# Changing a nanobody against a Mycobacteriaceae regulator of polyketide synthase expression

Target, a regulator of polyketide synthase expression: MLGKAYGPDRLHDLVHPGIVGLIEQRRDDLLRTLETYLANGGDVRRTSEELFLHRSTLYYRLEKLTEAVGGDLSDGETRFELMLSLRLARLAGLYHPDSTDV

Starting nanobody, numbered sequentially: DVQLVESGGGLVQPGGSLRLSCAASESIASIPLMAWYRQGPGEQRELVAVIIGESIPDYADSVKGRFTISRDNAKNMVYLLMSNLRPEDTAVYYCNRYNYEPWGQGTQVTVSS

Predicted structure:
Amino acid sequence: MLGKAYGPDRLHDLVHPGIVGLIEQRRDDLLRTLETYLANGGDVRRTSEELFLHRSTLYYRLEKLTEAVGGDLSDGETRFELMLSLRLARLAGLYHPDSTDV
Amino acid sequence: DVQLVESGGGLVQPGGSLRLSCAASESIASIPLMAWYRQGPGEQRELVAVIIGESIPDYADSVKGRFTISRDNAKNMVYLLMSNLRPEDTAVYYCNRYNYEPWGQGTQVTVSS
Repeated sequence: MLGKAYGPDRLHDLVHPGIVGLIEQRRDDLLRTLETYLANGGDVRRTSEELFLHRSTLYYRLEKLTEAVGGDLSDGETRFELMLSLRLARLAGLYHPDSTDV
Repeated sequence: DVQLVESGGGLVQPGGSLRLSCAASESIASIPLMAWYRQGPGEQRELVAVIIGESIPDYADSVKGRFTISRDNAKNMVYLLMSNLRPEDTAVYYCNRYNYEPWGQGTQVTVSS
């Protein structure tokens, strides 16, 4: 675990600003949703099933995620940058995508 | 507010095809989710298709494999290509941003012999 000396302040320049914002707002629900969605290649049905969400809840969260990111979640470069940011945040202990919390 | 006008509906025989269009009064490039809904006679309005960003669609099970949603942000247009139409697809079709009111007039699709 990166400890106190290497927390969010050190990763701020390396992590996508939208992800930083979601971390600061403690929106682990949206972060987990985004990571699952990206891992499933944008497959809404599979994502909603894995998260135990109705499709309408997933659509709402994707709308919020798009606003937070400021970009197109269907764009390949955007998806890569976001997934990299999520992995860095997880390694730094700033975000916990434990599926048992669903 | 963005005004959305649906068009392209009509009378078509079973198995036929139709393309619906949705023209926006302003740029839709920043709108994350655009959708088509429909309301059949005596039925509640139901979601038919969503397009996430420019290229990722999702469909109701009843139309999957037969309908294709797309959007053209440069032209401020959203489309629904309907193939292999069935009588149960008869409805007024509405275009809107996901989870937004108010609704437009819609465009009538009637599938009958």

Nothing here is measured: every structure and every effect on binding is a model's prediction.

## Gly53→His + Ile56→Phe

Q: Any predicted binding penalty from Gly53→His + Ile56→Phe?

A: None; it's a bonus, and this variant becomes the reference, the best design so far. In the binder's CDR2, Gly53 only grazes the target, whereas His53 lies against target loop residues Asp72 and Leu73, hydrogen-bonding to the latter's backbone. Phe56 keeps the contact with target Ser74 and adds Gly41 and Gly42. Either larger side chain may help by covering more surface.

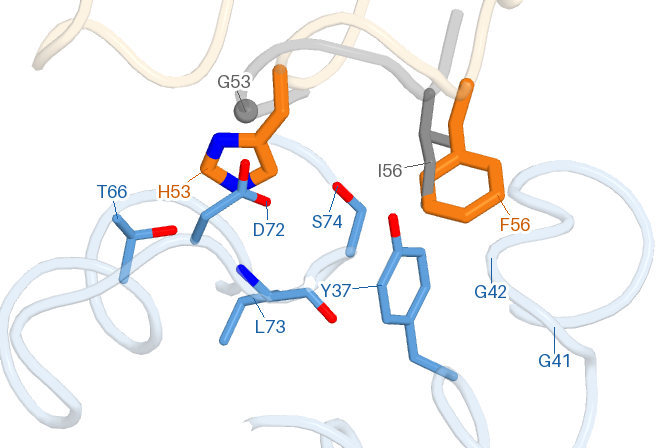
Gly53→His + Ile56→Phe near target Gly41, Gly42, Asp72 and Leu73, with old side chains gray, new ones orange and target residues blue. These views use one predicted model apiece and draw its polar contacts as dashes; only those that persist from model to model count as bonds in the text.

## Val50→Tyr + Asp58→Thr

Q: Does Val50→Tyr + Asp58→Thr do anything to predicted binding?

A: Yes, it weakens it greatly, leaving no reliable pose. Both positions are in CDR2. Val50 rests on target Tyr59, while Asp58 hydrogen-bonds to that tyrosine and forms a salt bridge with target Arg55. Threonine lacks the charge, and the new tyrosine may crowd the site.

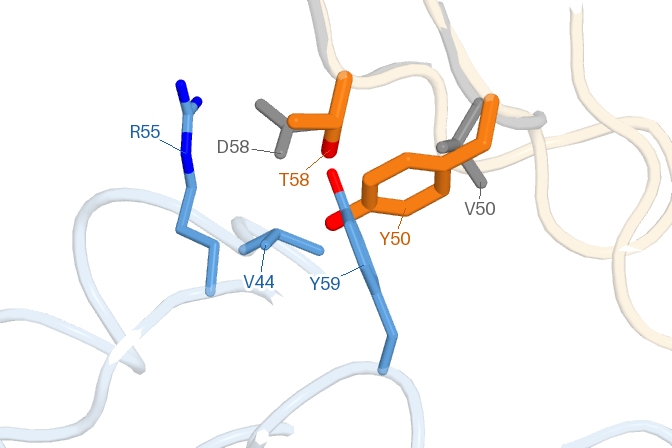
Val50→Tyr + Asp58→Thr overlaid on the reference pose, near target Val44, Arg55 and Tyr59.

## Phe56→Arg + Tyr100→Phe

Q: Does the modelled Phe56→Arg + Tyr100→Phe variant hold onto the target as well as before?

A: No, far less well, and its placement is uncertain. Arginine puts a charge where Phe56 covers target Gly41, Gly42 and Ser74. Tyr100, in CDR3, has no lasting contact, so position 56 is the likelier cause.

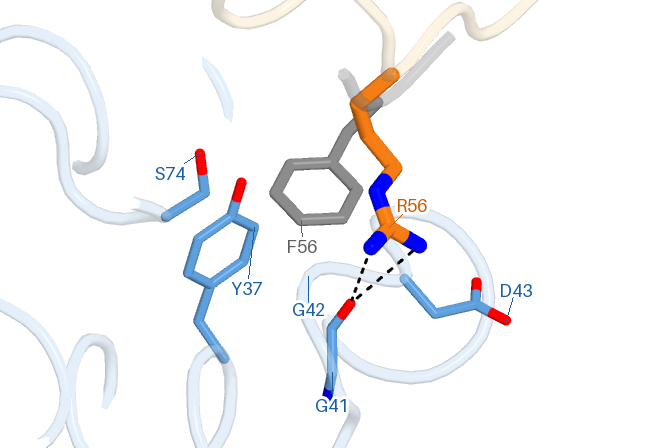
Phe56→Arg near target Gly41, Gly42 and Ser74.

## Pro32→Ser + Tyr98→Phe

Q: Is Pro32→Ser + Tyr98→Phe tolerated without loss of predicted affinity?

A: No, predicted affinity falls, and the pose is unclear. Pro32 in CDR1 touches target Glu63 and Thr66; Tyr98 in CDR3 touches target Tyr59. Losing either proline's rigidity or the binder tyrosine's hydroxyl could be responsible.

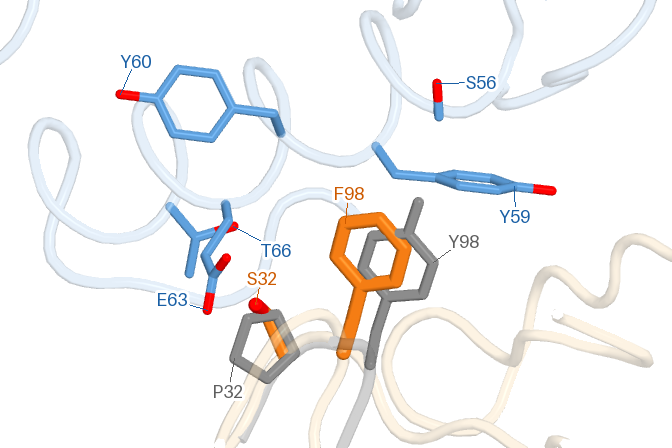
Pro32→Ser + Tyr98→Phe near target Tyr59, Glu63 and Thr66.

## Asp58→Val + Tyr98→Asn

Q: What is the expected binding outcome of Asp58→Val + Tyr98→Asn?

A: Probably much diminished binding, with no dependable pose. Valine can make neither Asp58's salt bridge to target Arg55 nor its hydrogen bond to target Tyr59. Asparagine also removes the ring that meets that tyrosine.

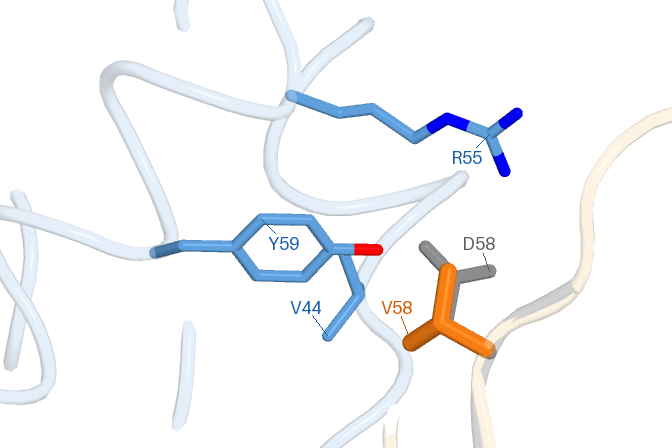
Asp58→Val overlaid on the reference pose, near target Val44, Arg55 and Tyr59.

## Pro32→Lys + Phe56→Ile

Q: Any predicted binding penalty from Pro32→Lys + Phe56→Ile?

A: None; it's a gain, giving a new reference with a shifted pose. Lys32 lies against target Glu63, a plausible charge match. The restored Ile56 now meets target Leu62 and Leu73, and binder Ile52 gains target Tyr59 and Leu62. This hydrophobic packing may outweigh His53's lost contact with Asp72 and hydrogen bond to Leu73.

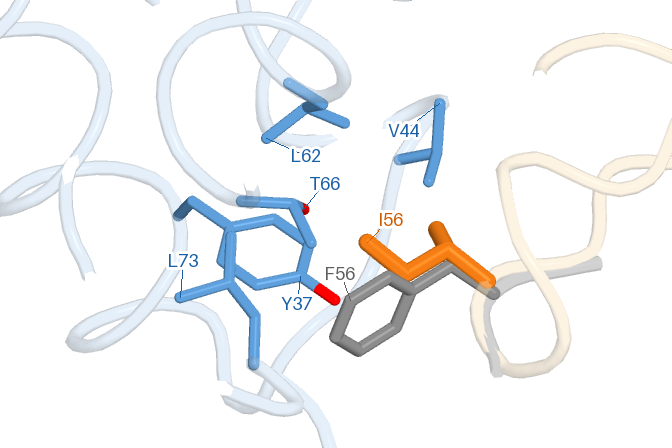
Phe56→Ile, with the old binder overlaid on the new pose, near target Tyr37, Leu62 and Leu73.

## Ile52→Lys + Tyr98→His

Q: Does Ile52→Lys + Tyr98→His do anything to computed binding?

A: Yes, it weakens it sharply, and no convincing pose emerges. Ile52 in CDR2 sits against target Tyr59, Leu62 and Glu63, a largely nonpolar spot that may suit lysine poorly. Histidine offers a smaller ring than Tyr98 to target Ser56, Tyr59 and Tyr60.

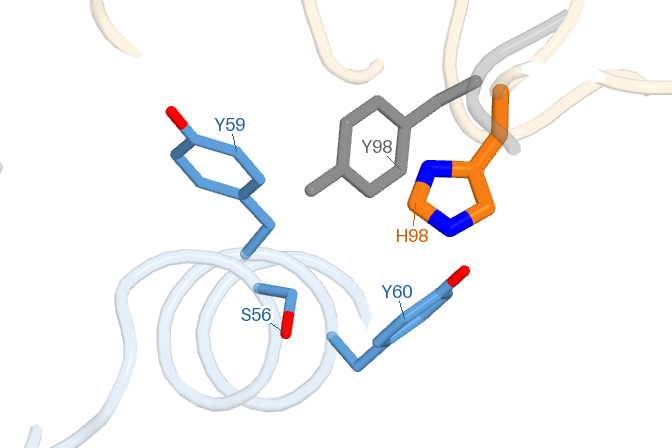
Tyr98→His overlaid on the reference pose, near target Ser56, Tyr59 and Tyr60.

## Ile52→Trp

Q: Is the Ile52→Trp variant predicted to hold on as well as before?

A: No, far less well, with no trustworthy pose. This single change suggests that being hydrophobic is not enough: tryptophan is probably too bulky for isoleucine's place against target Tyr59 and Leu62.

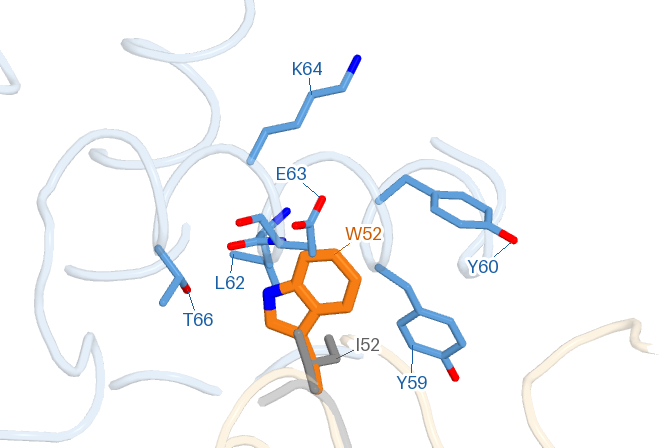
Ile52→Trp overlaid on the reference pose, near target Tyr59, Leu62 and Glu63.

## Ile31→Ser + Leu33→Pro

Q: Is Ile31→Ser + Leu33→Pro tolerated without loss of modelled affinity?

A: Yes, modelled affinity even improves, and both CDR1 changes enter the reference. Ile31 has no lasting contact, but Ser31 meets target Thr66 and Glu67. Position 33 trades target Tyr59 and Tyr60 for Glu63, which now forms a salt bridge with binder Lys32. Together the changes may seat CDR1 better along the target helix.

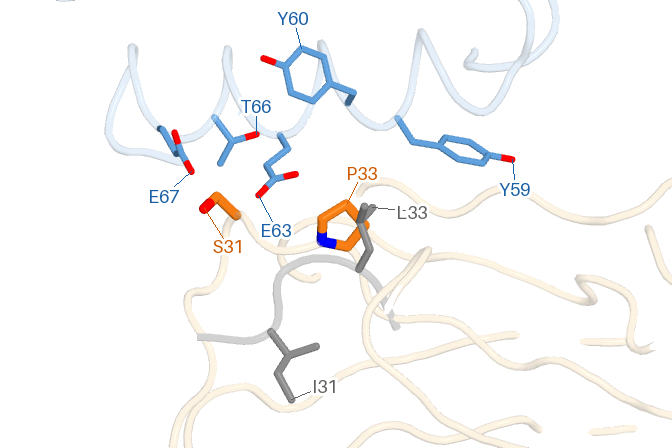
Ile31→Ser + Leu33→Pro near target Tyr59, Tyr60, Glu63, Thr66 and Glu67.

## Val50→Pro + Ile52→Gln

Q: What is the expected binding outcome of Val50→Pro + Ile52→Gln?

A: Probably far weaker binding, with the pose unresolved. Both original side chains rest on target Tyr59, and Ile52 also on Leu62. Proline may distort the binder's strand, while glutamine brings a polar amide to a hydrophobic patch.

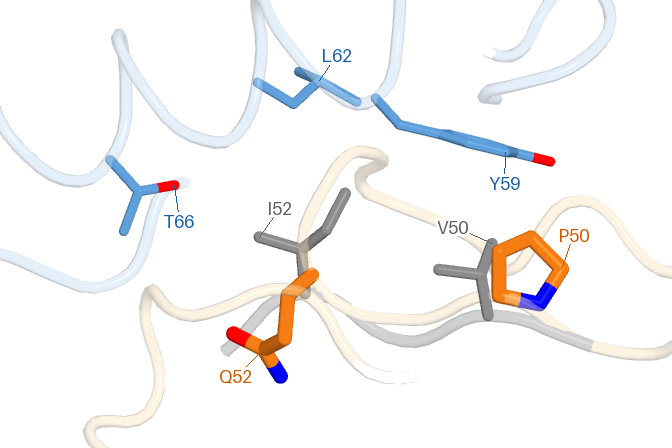
Val50→Pro + Ile52→Gln overlaid on the reference pose, near target Tyr59 and Leu62.

## His53→Thr + Tyr98→Pro

Q: Any predicted binding penalty from His53→Thr + Tyr98→Pro?

A: Yes, a heavy one, and the model cannot place the binder with confidence. Threonine may be too short to span target Thr66 and Asp72 as His53 does. Proline removes the ring lying against target Ser56 and Tyr59 and could bend CDR3.

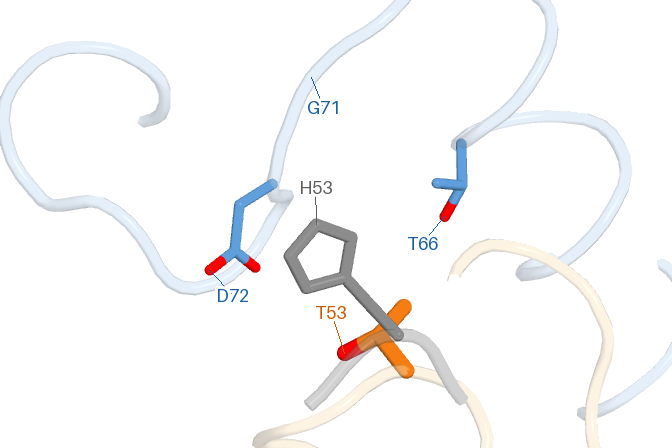
His53→Thr near target Thr66, Gly71 and Asp72.

## Ile56→Leu + Asp58→Gln

Q: Does Ile56→Leu + Asp58→Gln do anything to predicted binding?

A: Yes, it weakens it severely, leaving the pose in doubt. Leucine reshapes the side chain facing target Tyr37 and Leu73. Glutamine can hydrogen-bond but cannot replace the salt bridge to target Arg55. That charge looks important, though Asp58 is never changed alone.

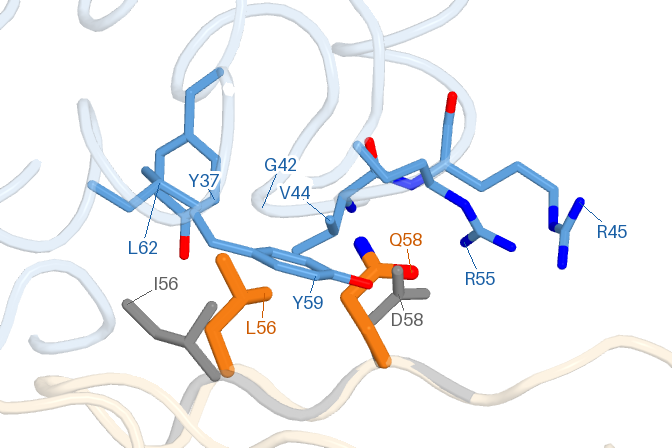
Ile56→Leu + Asp58→Gln overlaid on the reference pose, near target Tyr37, Val44, Arg55 and Tyr59.

## Ser55→Asp

Q: Does the modelled Ser55→Asp variant hold on as well as before?

A: No, much less well. Ser55 in CDR2 hydrogen-bonds to target Asp72 and Ser74. Aspartate keeps the bond to Ser74 but sets a negative charge beside Asp72, so repulsion is the likely cause.

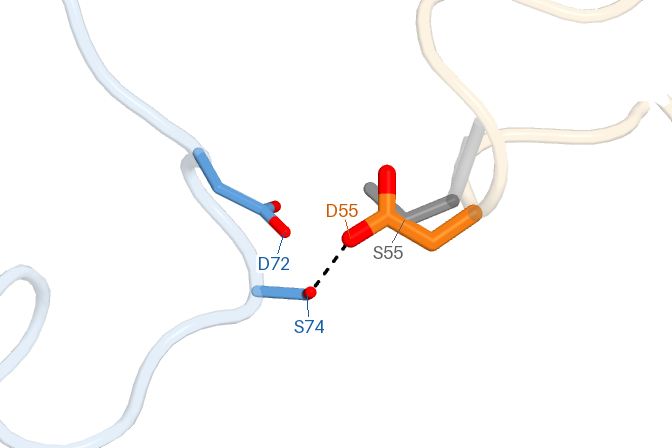
Ser55→Asp near target Asp72 and Ser74.

## Ser31→Leu

Q: Is Ser31→Leu tolerated without loss of predicted affinity?

A: No, the predicted loss is large. Leucine still touches target Glu67 but loses Thr66, and the salt bridge from binder Lys32 to target Glu63 disappears. A bulky nonpolar group seems to unsettle CDR1 on this polar surface.

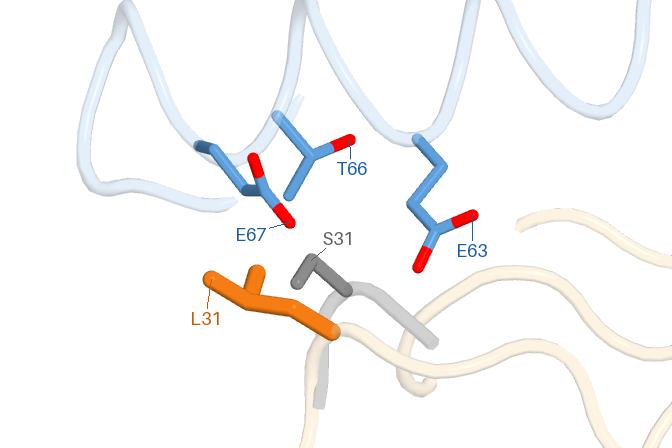
Ser31→Leu near target Glu63, Thr66 and Glu67.

## Pro57→Val

Q: What is the expected binding outcome of Pro57→Val?

A: Probably improved binding, so Val57 joins the reference. Either residue at this CDR2 position only brushes target Val44. Binder His53 gains target Gly71, while Ser55 loses its bond to target Ser74. These contacts do not clearly explain the gain; a freer backbone might.

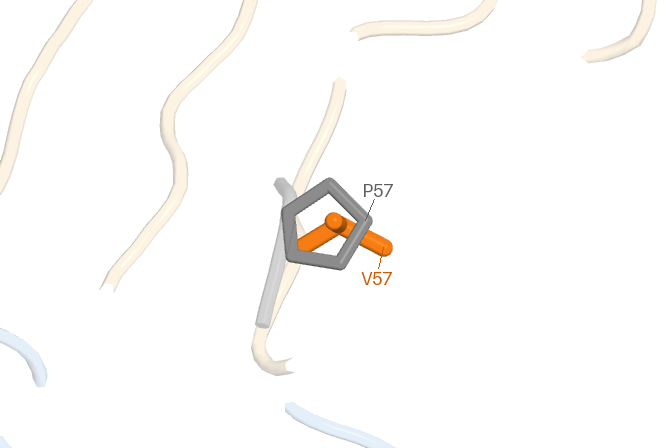
Pro57→Val, with no target residue close enough to draw.

## Val50→Leu + Val57→Pro

Q: Any computed binding penalty from Val50→Leu + Val57→Pro?

A: Yes, a penalty. Leu50 still meets target Tyr59, but binder Ile52 loses that contact, His53 loses target Gly71 and Tyr98 loses target Ser56. Leucine may nudge its neighbours, although undoing the favorable Val57 could itself explain the drop.

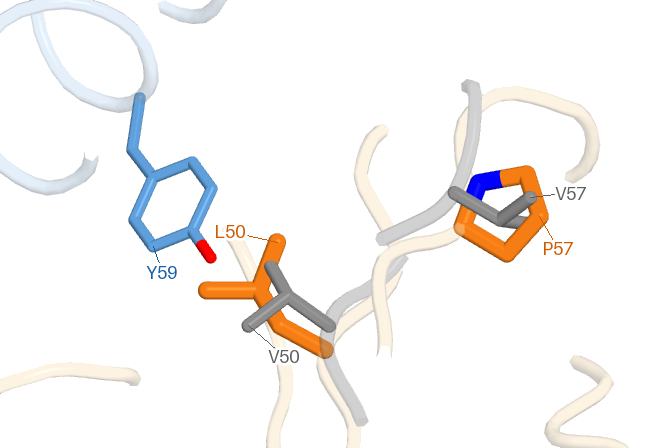
Val50→Leu + Val57→Pro near target Tyr59.

## Lys32→Arg + Pro33→Ile

Q: Does Lys32→Arg + Pro33→Ile do anything to predicted binding?

A: Yes, it weakens it. Arg32 moves the salt bridge from target Glu63 to Glu67, and Ile33 adds contacts with target Tyr59 and Tyr60. Binder His53, however, leaves target Gly71 and Asp72 for Glu63, and Ser31 loses target Thr66. The new contacts apparently fail to repay those losses.

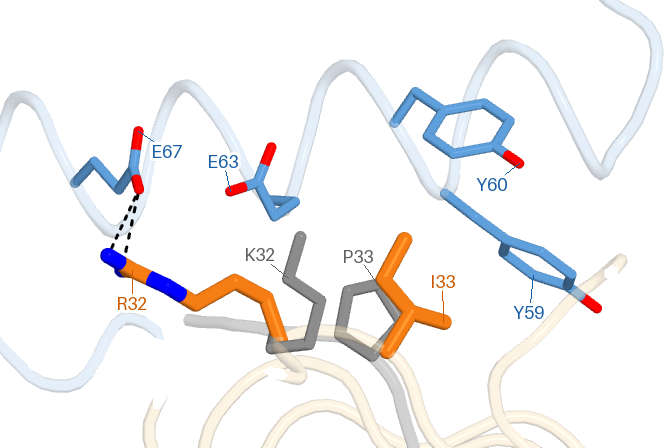
Lys32→Arg + Pro33→Ile near target Tyr59, Tyr60, Glu63 and Glu67.

## Tyr100→Glu

Q: Is the Tyr100→Glu variant predicted to hold on as well as before?

A: Yes, about as well, and the reference keeps Tyr100. Neither side chain touches the target consistently, which probably explains why a new charge matters so little.

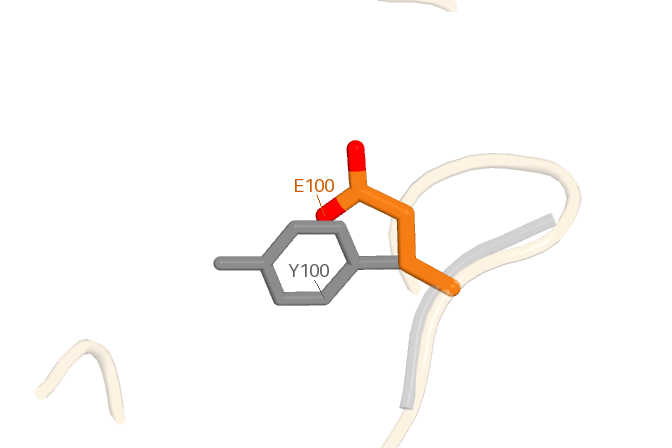
Tyr100→Glu, with no target residue close enough to draw.

## What this target wants from a binder

The best design is the Pro57→Val variant. It carries Ile31→Ser + Pro32→Lys + Leu33→Pro + Gly53→His + Pro57→Val, has a confidently modelled interface and is predicted to bind far better than the start.

Final nanobody: DVQLVESGGGLVQPGGSLRLSCAASESIASSKPMAWYRQGPGEQRELVAVIIHESIVDYADSVKGRFTISRDNAKNMVYLLMSNLRPEDTAVYYCNRYNYEPWGQGTQVTVSS

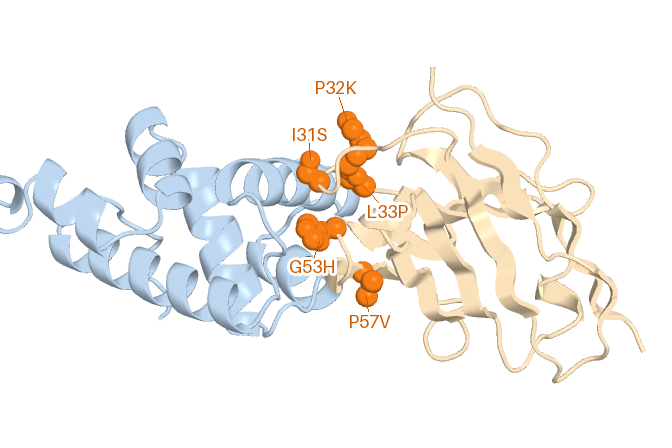
The final complex, target pale blue and binder pale orange, with side chains that differ from the start as orange spheres.

The predictions favor compact hydrophobic side chains in CDR2: Val50 and Ile52 against target Tyr59, Ile52 also against Leu62, and Ile56 against Tyr37 and Leu73. Valine is preferred to proline at binder position 57. From CDR3, Tyr98 lays a ring against target Ser56 and Tyr59.

Around this core, the model favors matched charges: binder Asp58 with target Arg55, Lys32 with Glu63, and the untested framework residue Asp61 with Arg45. Small Ser31 and rigid Pro33 suit the target helix, while His53 and neutral Ser55 suit the target loop at Asp72.

The clearest things to avoid, each predicted from a single change, are great bulk at binder position 52, a negative charge at 55 and a large nonpolar side chain at 31. Replacing Val50, Asp58 or Tyr98 also looks risky, though that evidence comes only from paired changes.